# Mutating a minibinder against a ribonuclease P protein

The target was the ribonuclease P protein component of Nanchangia anserum, part of the enzyme that trims precursor tRNAs. The site was a face of its beta sheet, with the bordering helices and loops.

Target sequence: MVRGADFTFALRKGRHGGTRHFVVHYATGQSEHRAPLVGFAVPKRQIPLAVDRKRVARRLRHLMREHLGDLEDYSRLVITVKAPAAQASSAELRACLDKGLSKVGIDADPGQAAD

Starting 88-residue binder: NSEEERKEFLELIEEAAEILKKKGSKSPILQFILFLLAALYESGGSIEDVDPDFASVDPEIQKKLKKEMKEVKKGKEPAKEVIKKLAQ

Predicted complex (target, then binder):
Amino acid sequence: MVRGADFTFALRKGRHGGTRHFVVHYATGQSEHRAPLVGFAVPKRQIPLAVDRKRVARRLRHLMREHLGDLEDYSRLVITVKAPAAQASSAELRACLDKGLSKVGIDADPGQAAD
Amino acid sequence: NSEEERKEFLELIEEAAEILKKKGSKSPILQFILFLLAALYESGGSIEDVDPDFASVDPEIQKKLKKEMKEVKKGKEPAKEVIKKLAQ
């Protein structure tokens, strides 16, 4: 059976970039929604407490706003969160986000200010 | 978590993908929910990790996601409800 492989292969026609804190998935040309669709998945198995999951999602949402202009129209971007993100500093999250976005071909060049 | 739960999750995602291929669904929000579920699976998640409280950077998209997930949550198995909506 290759049906699952067909779907995951279609998902993987987009790009993904893993970091210590999360994985970025970015797919272009498949959405019918003109503006980029951006979302976060915070698995309970990674971050068991709801308050922590909401906090991480809020922090990532604020950081991701700075990159919305770099996303293509008709694209989808999803960030899935790993356990270390619950304890990450803002600088760590920003650096990892920039790295993850770079891995999927999204230039985060305005913010190469981190030392 | 368990290997069986992960296999179930993958099977549901595969079923949804087949429906999408056959129908050419025009629901960008439901397709995005499927993309979220697939990303969760690829990150080692399972069906028990499906949480209707997804977040988005666009308030209007977040409102639509919450509405769709609320309706999906009314079902006994949220991932299967997404498949049903895609099949419409």

At the start, the binder's second helix lay across the sheet, and a short binder strand paired with the target's backbone at Phe40. All structures and outcomes were computed rather than measured, with each effect judged by comparing predicted interfaces. Each trial mutated the running best, initially the starting design.

## Trial 1: Q31W

The short version for Q31W: likely no change in binding. In the second helix, Gln31 had hydrogen-bonded to the target's Arg76, whereas tryptophan leaned on the target's Gln30. One contact may simply have paid for the other, and the starting design stayed.

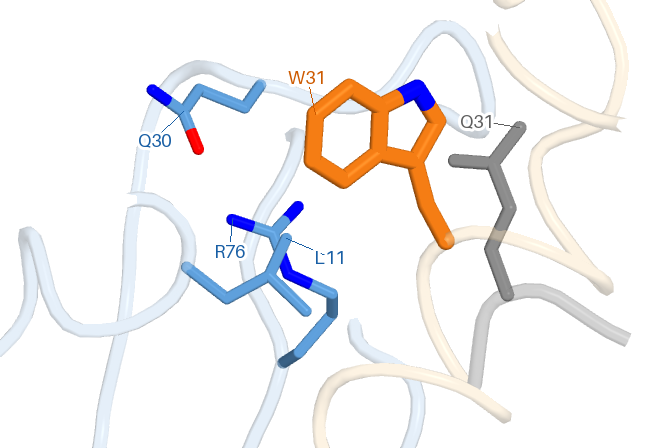
Q31W near the target's Leu11, Gln30 and Arg76, with the old side chain gray, the new one orange and target residues blue. Throughout, dashed lines are the polar contacts of just the one model drawn; the text follows the consensus of the predictions, so the two can differ.

## Trial 2: D49Y

D49Y yielded a binder predicted to grip less firmly than the running best, and was dropped. Asp49, in the loop before the binder's strand, had rested against the target's Pro43. Tyrosine only grazed the target's Phe40, Ala41 and Val42, and the binder shifted, suggesting that the ring fitted poorly.

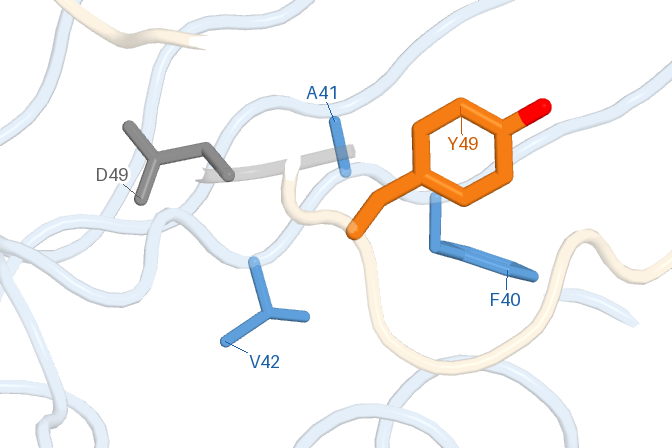
D49Y by the target's Phe40, Ala41 and Val42, with the old binder laid onto the new pose.

## Trial 3: S43E

Modelling S43E suggested much better binding. Ser43, at the end of the second helix, had touched and hydrogen-bonded to the target's Thr80. Glutamate kept the touch, reached the target's Val23 and His25, and hydrogen-bonded to the histidine. Its extra length probably let it cover more of the sheet while offering a carboxylate to a polar partner. This became the running best.

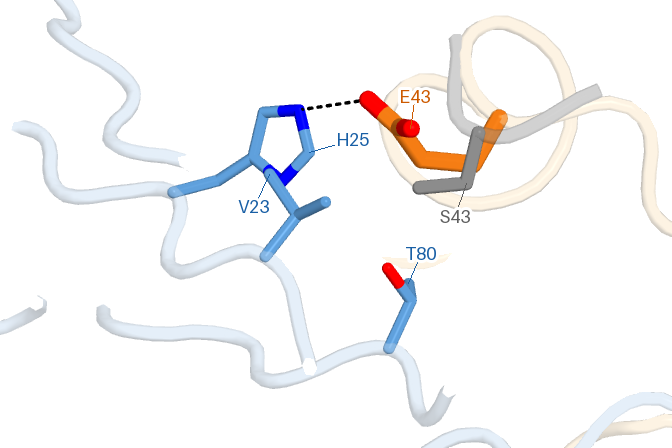
S43E with the target's Val23, His25 and Thr80.

## Trial 4: Y41L, G44E and Q62I

For Y41L, G44E and Q62I, the prediction was much worse binding. The binder's Tyr41 and Gln62 had only brushed the target, and their replacements made no lasting contact. Glu44 exchanged glycine's backbone hydrogen bond to the target's Arg45 for a salt bridge. Glycine allows turns that other residues resist, so the loop may have suffered, but no mutation was isolated. All were discarded.

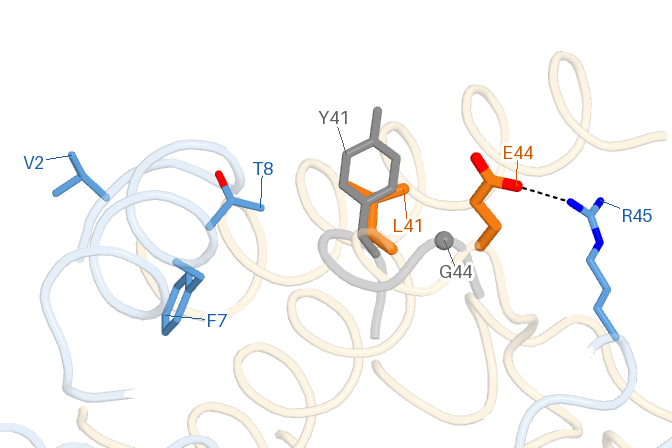
G44E and Y41L with the target's Val2, Phe7, Thr8 and Arg45.

## Trial 5: P28A, Y41M and V50Y

P28A, Y41M and V50Y gave a binder expected to hold far less firmly, and were set aside. Ala28, early in the second helix, met the target's Glu32 and His33 as proline had, while positions 41 and 50 remained marginal. The binder's Arg6 came near the target's like-charged Arg12, but the contacts did not clearly explain so large a loss.

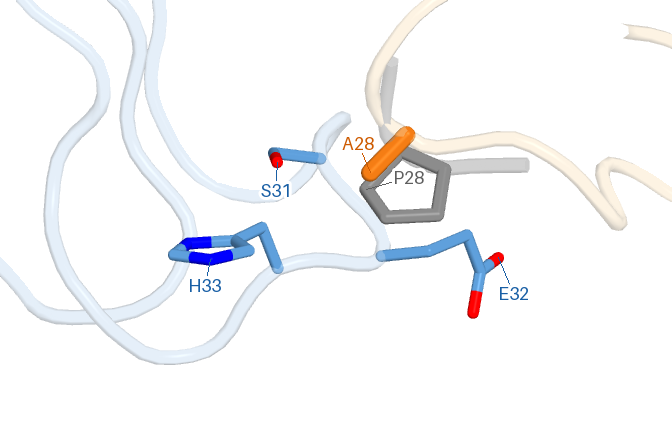
P28A beside the target's Ser31, Glu32 and His33.

## Trial 6: F32L

Evaluating F32L suggested poorer binding. The binder's Phe32 had bridged two target strands, touching Leu37, Val38 and Gly39 on one and Arg76 and Val78 on the other. Leucine reached only the first, and the binder moved. Hydrophobicity alone was apparently insufficient without the ring's breadth, so phenylalanine stayed.

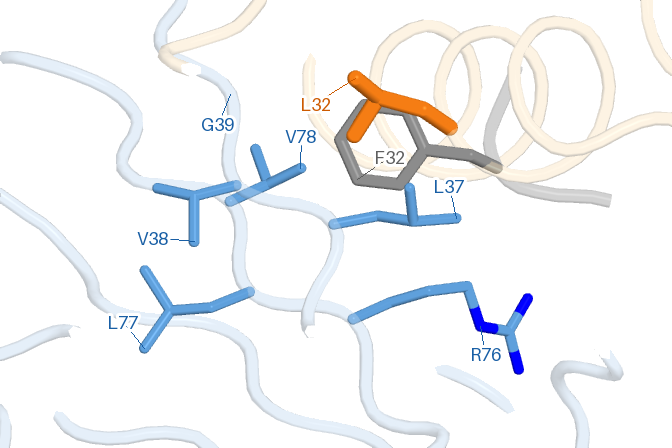
F32L over the target's Leu37, Val38, Gly39, Arg76 and Val78.

## Trial 7: K26Y

The verdict on K26Y was likely worse binding, and it was dropped. Both side chains at this binder loop position lay against the target's Glu32. Losing a positive charge beside that acid may have mattered, although no salt bridge had been seen.

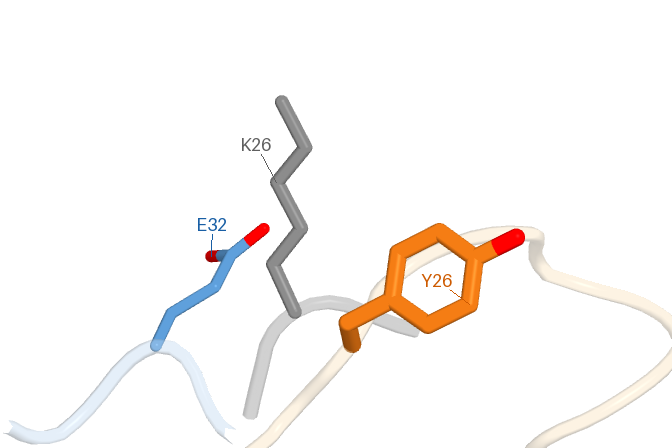
K26Y next to the target's Glu32.

## Trial 8: K21R, Q31F and I61Y

With K21R, Q31F and I61Y, the predicted grip was looser than that of the running best. The binder's Phe31 replaced hydrogen bonds to the backbone of the target's Gln30 and Glu32 with packing against Ala10, Gln30, Ser31 and Arg76. Its Tyr61 kept isoleucine's partners, and Arg21 lost lysine's faint contact. The cause could not be assigned, and none was kept.

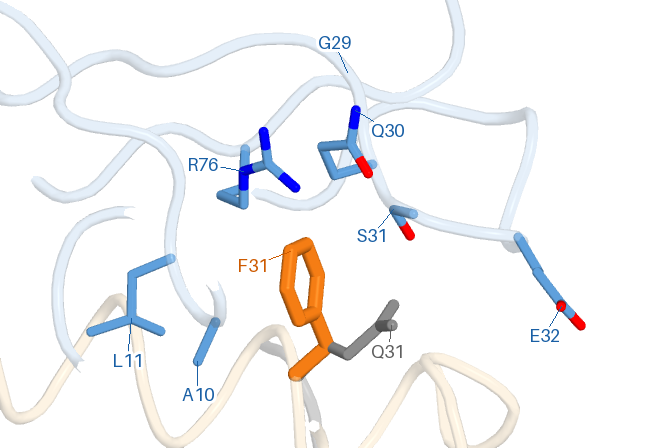
Q31F among the target's Ala10, Gln30, Ser31, Glu32 and Arg76.

## Trial 9: Q31D, L36M and A55H

Modelling Q31D, L36M and A55H pointed to poorer binding. The binder's Asp31 formed a salt bridge with the target's Arg76, and Met36 added contact with the target's Gly39. In the binder's strand, His55 hydrogen-bonded to the target's Arg61, but its backbone paired with Phe40 where alanine's had paired with Val38. That altered pairing may have outweighed the gains. The set was rejected.

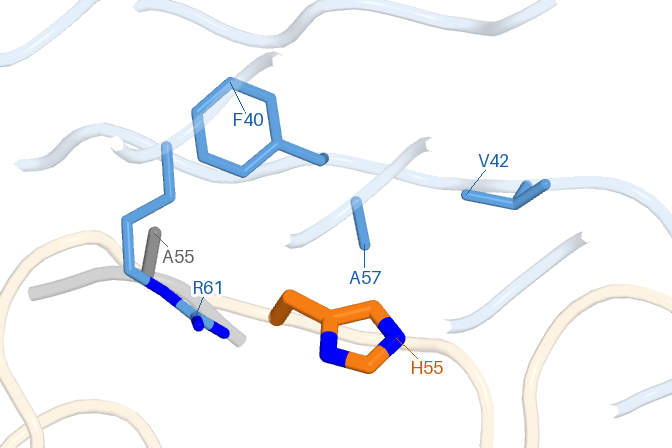
A55H near the target's Phe40, Val42, Ala57 and Arg61, with the old binder laid onto the new pose.

## Trial 10: Q31E, P52V and A55V

The short version for Q31E, P52V and A55V: likely better binding. The binder's Val55 preserved the backbone pairing with the target's Val38 and added packing against Val38, Phe40, Arg61, Arg65 and Leu68. Valine favors strands, and its branched side chain plausibly suited this hollow between sheet and helix.

The binder's Val52 only skimmed the target's Phe40, though removing proline may have eased strand formation. Its Glu31 kept a hydrogen bond to the backbone of the target's Glu32, despite their like charges. No mutation could be credited alone, and all three entered the running best.

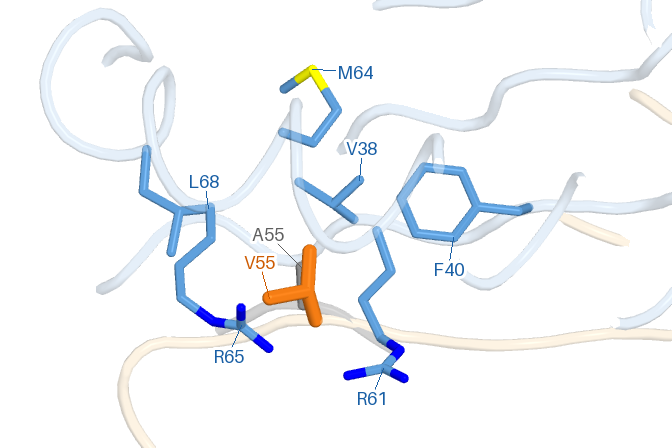
A55V with the target's Val38, Phe40, Arg61, Arg65 and Leu68.

## Trial 11: P78N

P78N yielded a binder predicted to grip far less firmly, and was not kept. Neither residue at this position in the fourth helix made steady target contact. The binder's Pro28, Phe32 and Phe35 each lost a partner while its first helix gained some, so any effect was presumably indirect.

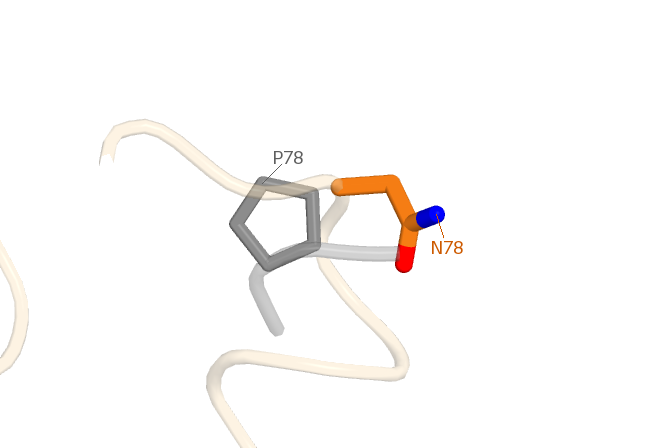
P78N, with the old binder laid onto the new pose and no target residue close enough to draw.

## Trial 12: A39V, I47L and P78N

Evaluating A39V, I47L and P78N suggested unchanged binding, so the running best stood. The binder's Val39 touched the target's His25 and Val78 as alanine had, and positions 47 and 78 stayed clear of the target. The earlier penalty for P78N did not recur, which the contacts left unexplained and which cautioned against treating that proline as essential.

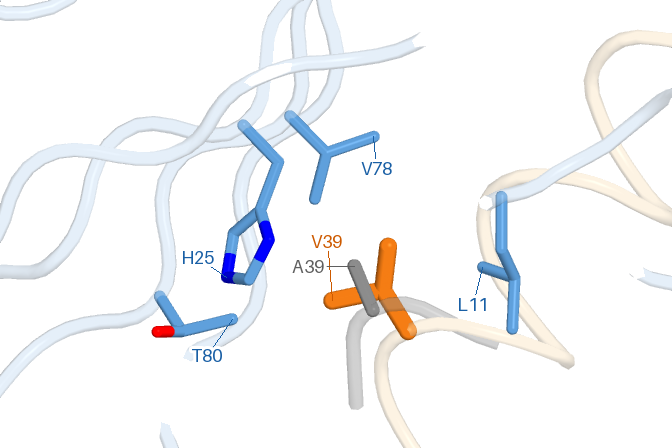
A39V near the target's Leu11, His25, Val78 and Thr80.

## Trial 13: A39V

For A39V alone, the prediction was no real change. Valine again met the target's His25 and Val78, while the binder's nearby Glu43 gained a hydrogen bond to the target's Thr80 and lost contact with Val23. There seemed to be room for valine but little reward, and alanine remained.

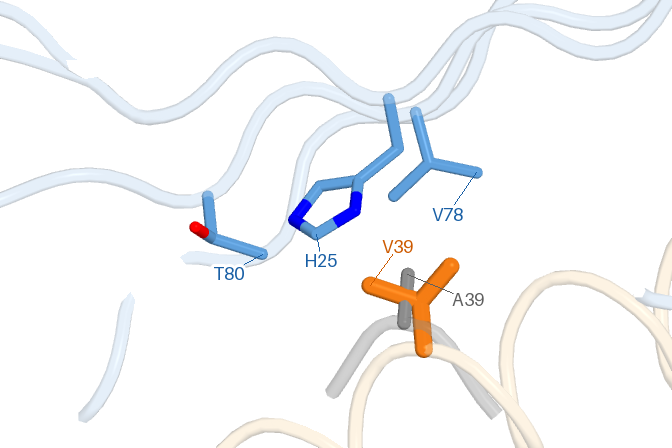
A39V against the target's His25, Val78 and Thr80.

## Trial 14: K21E

K21E gave a binder expected to hold about as firmly as the running best. Neither side chain engaged the target steadily from this spot in the first helix, which probably explained why reversing the charge mattered little. Lysine stayed.

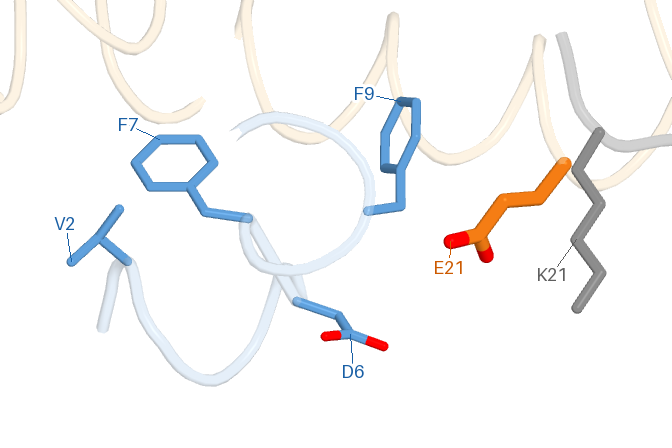
K21E with the target's Val2, Asp6, Phe7 and Phe9.

## Trial 15: E31Y, L36F and E42A

Modelling E31Y, L36F and E42A suggested poorer binding. The binder's Tyr31 lost the hydrogen bond to the target's backbone, and Ala42 remained peripheral. Its Phe36 spread beyond the target's Val78 to Gly39, Phe40 and Ala41, while the binder's Asp51 lost a salt bridge to the target's Lys54. The larger ring may have crowded the paired strands, though it was not tested alone. All were dropped.

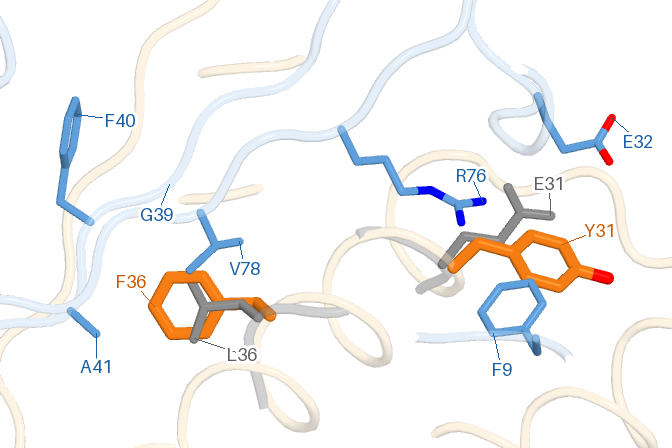
L36F and E31Y with the target's Glu32, Gly39, Phe40, Ala41 and Val78.

## Trial 16: E42K

The verdict on E42K was likely no change, and it was not adopted. In the second helix, Glu42 had grazed the target's His25, whereas lysine lay against the target's Phe7. Neither formed a salt bridge, so charge seemed unimportant there.

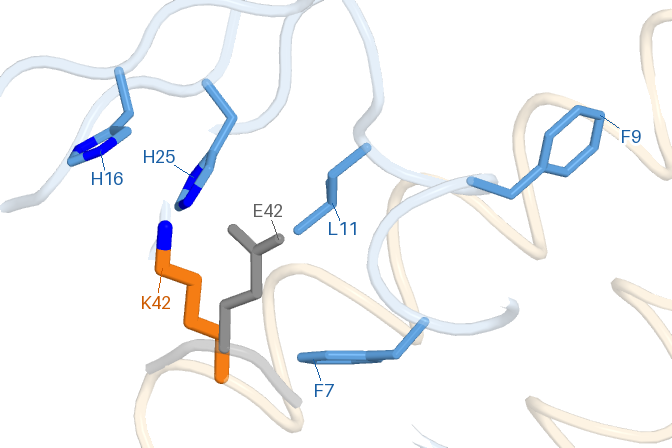
E42K near the target's Phe7, Leu11 and His25.

## Trial 17: N1D, L34D and F35Q

N1D, L34D and F35Q left a binder predicted to grip far less firmly, and were discarded. The binder's Phe35 had covered the target's His25, Tyr26, Ala27, Arg76, Leu77 and Val78, whereas glutamine just reached Arg76. Losing that cover was the likeliest cause, although Asp34 could also have destabilized the second helix. Neither new aspartate held a target contact.

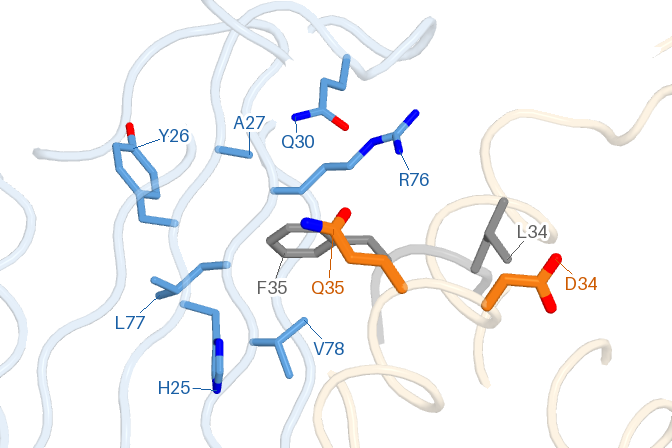
F35Q and L34D with the target's His25, Tyr26, Ala27, Arg76, Leu77 and Val78.

## Trial 18: A17N

Evaluating A17N suggested unchanged binding. In the first helix, Ala17 had brushed the target's Phe7, and asparagine instead hydrogen-bonded to the backbone of the target's Asp6. Such a peripheral bond may gain little over bonding to water. The running best stood.

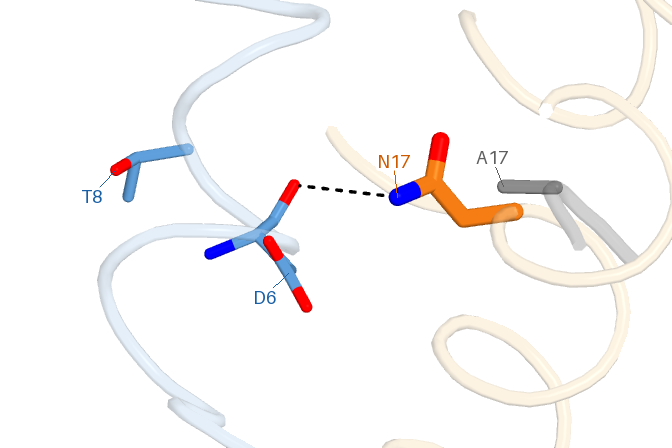
A17N beside the target's Asp6 and Thr8.

## The final design

The best design carried Q31E, S43E, P52V and A55V. Its interface was predicted confidently, and its computed binding was far better than the starting design's.

Final sequence: NSEEERKEFLELIEEAAEILKKKGSKSPILEFILFLLAALYEEGGSIEDVDVDFVSVDPEIQKKLKKEMKEVKKGKEPAKEVIKKLAQ

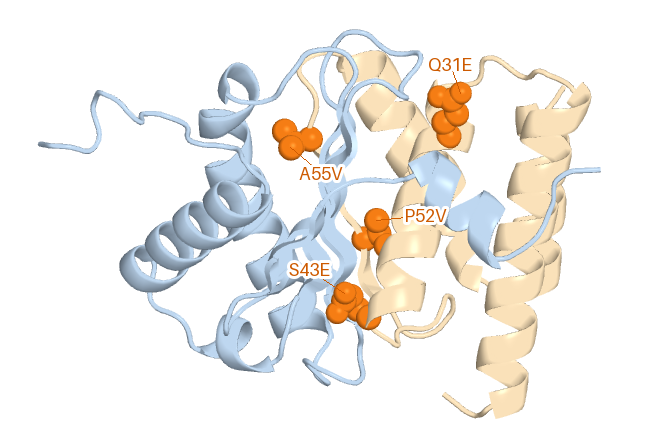
The final complex, with the target pale blue, the binder pale orange and side chains that differ from the start as orange spheres.

## What this target wants from a binder

The predictions favored broad aromatic side chains at binder positions 32 and 35, covering the sheet around the target's Val78. Beside them, a small residue sufficed at 39, and glutamate at 43 reached the target's Val23, His25 and Thr80.

They also favored a binder strand paired with the target's backbone from Val38 to Val42. In the best design, valine at 55 nestled toward the target's Leu68, while the binder's Asp51 formed salt bridges with the target's Arg53 and Lys54, and its Asp53 with Arg61. The separate worth of these residues was not established.

The predictions argued against shrinking the binder's central phenylalanines, placing tyrosine at 26 or 49 and, less certainly, enlarging 36 or disturbing the strand pairing. Single changes at 17, 21 and 42 made little difference, and added contacts alone were no guarantee of better predicted binding.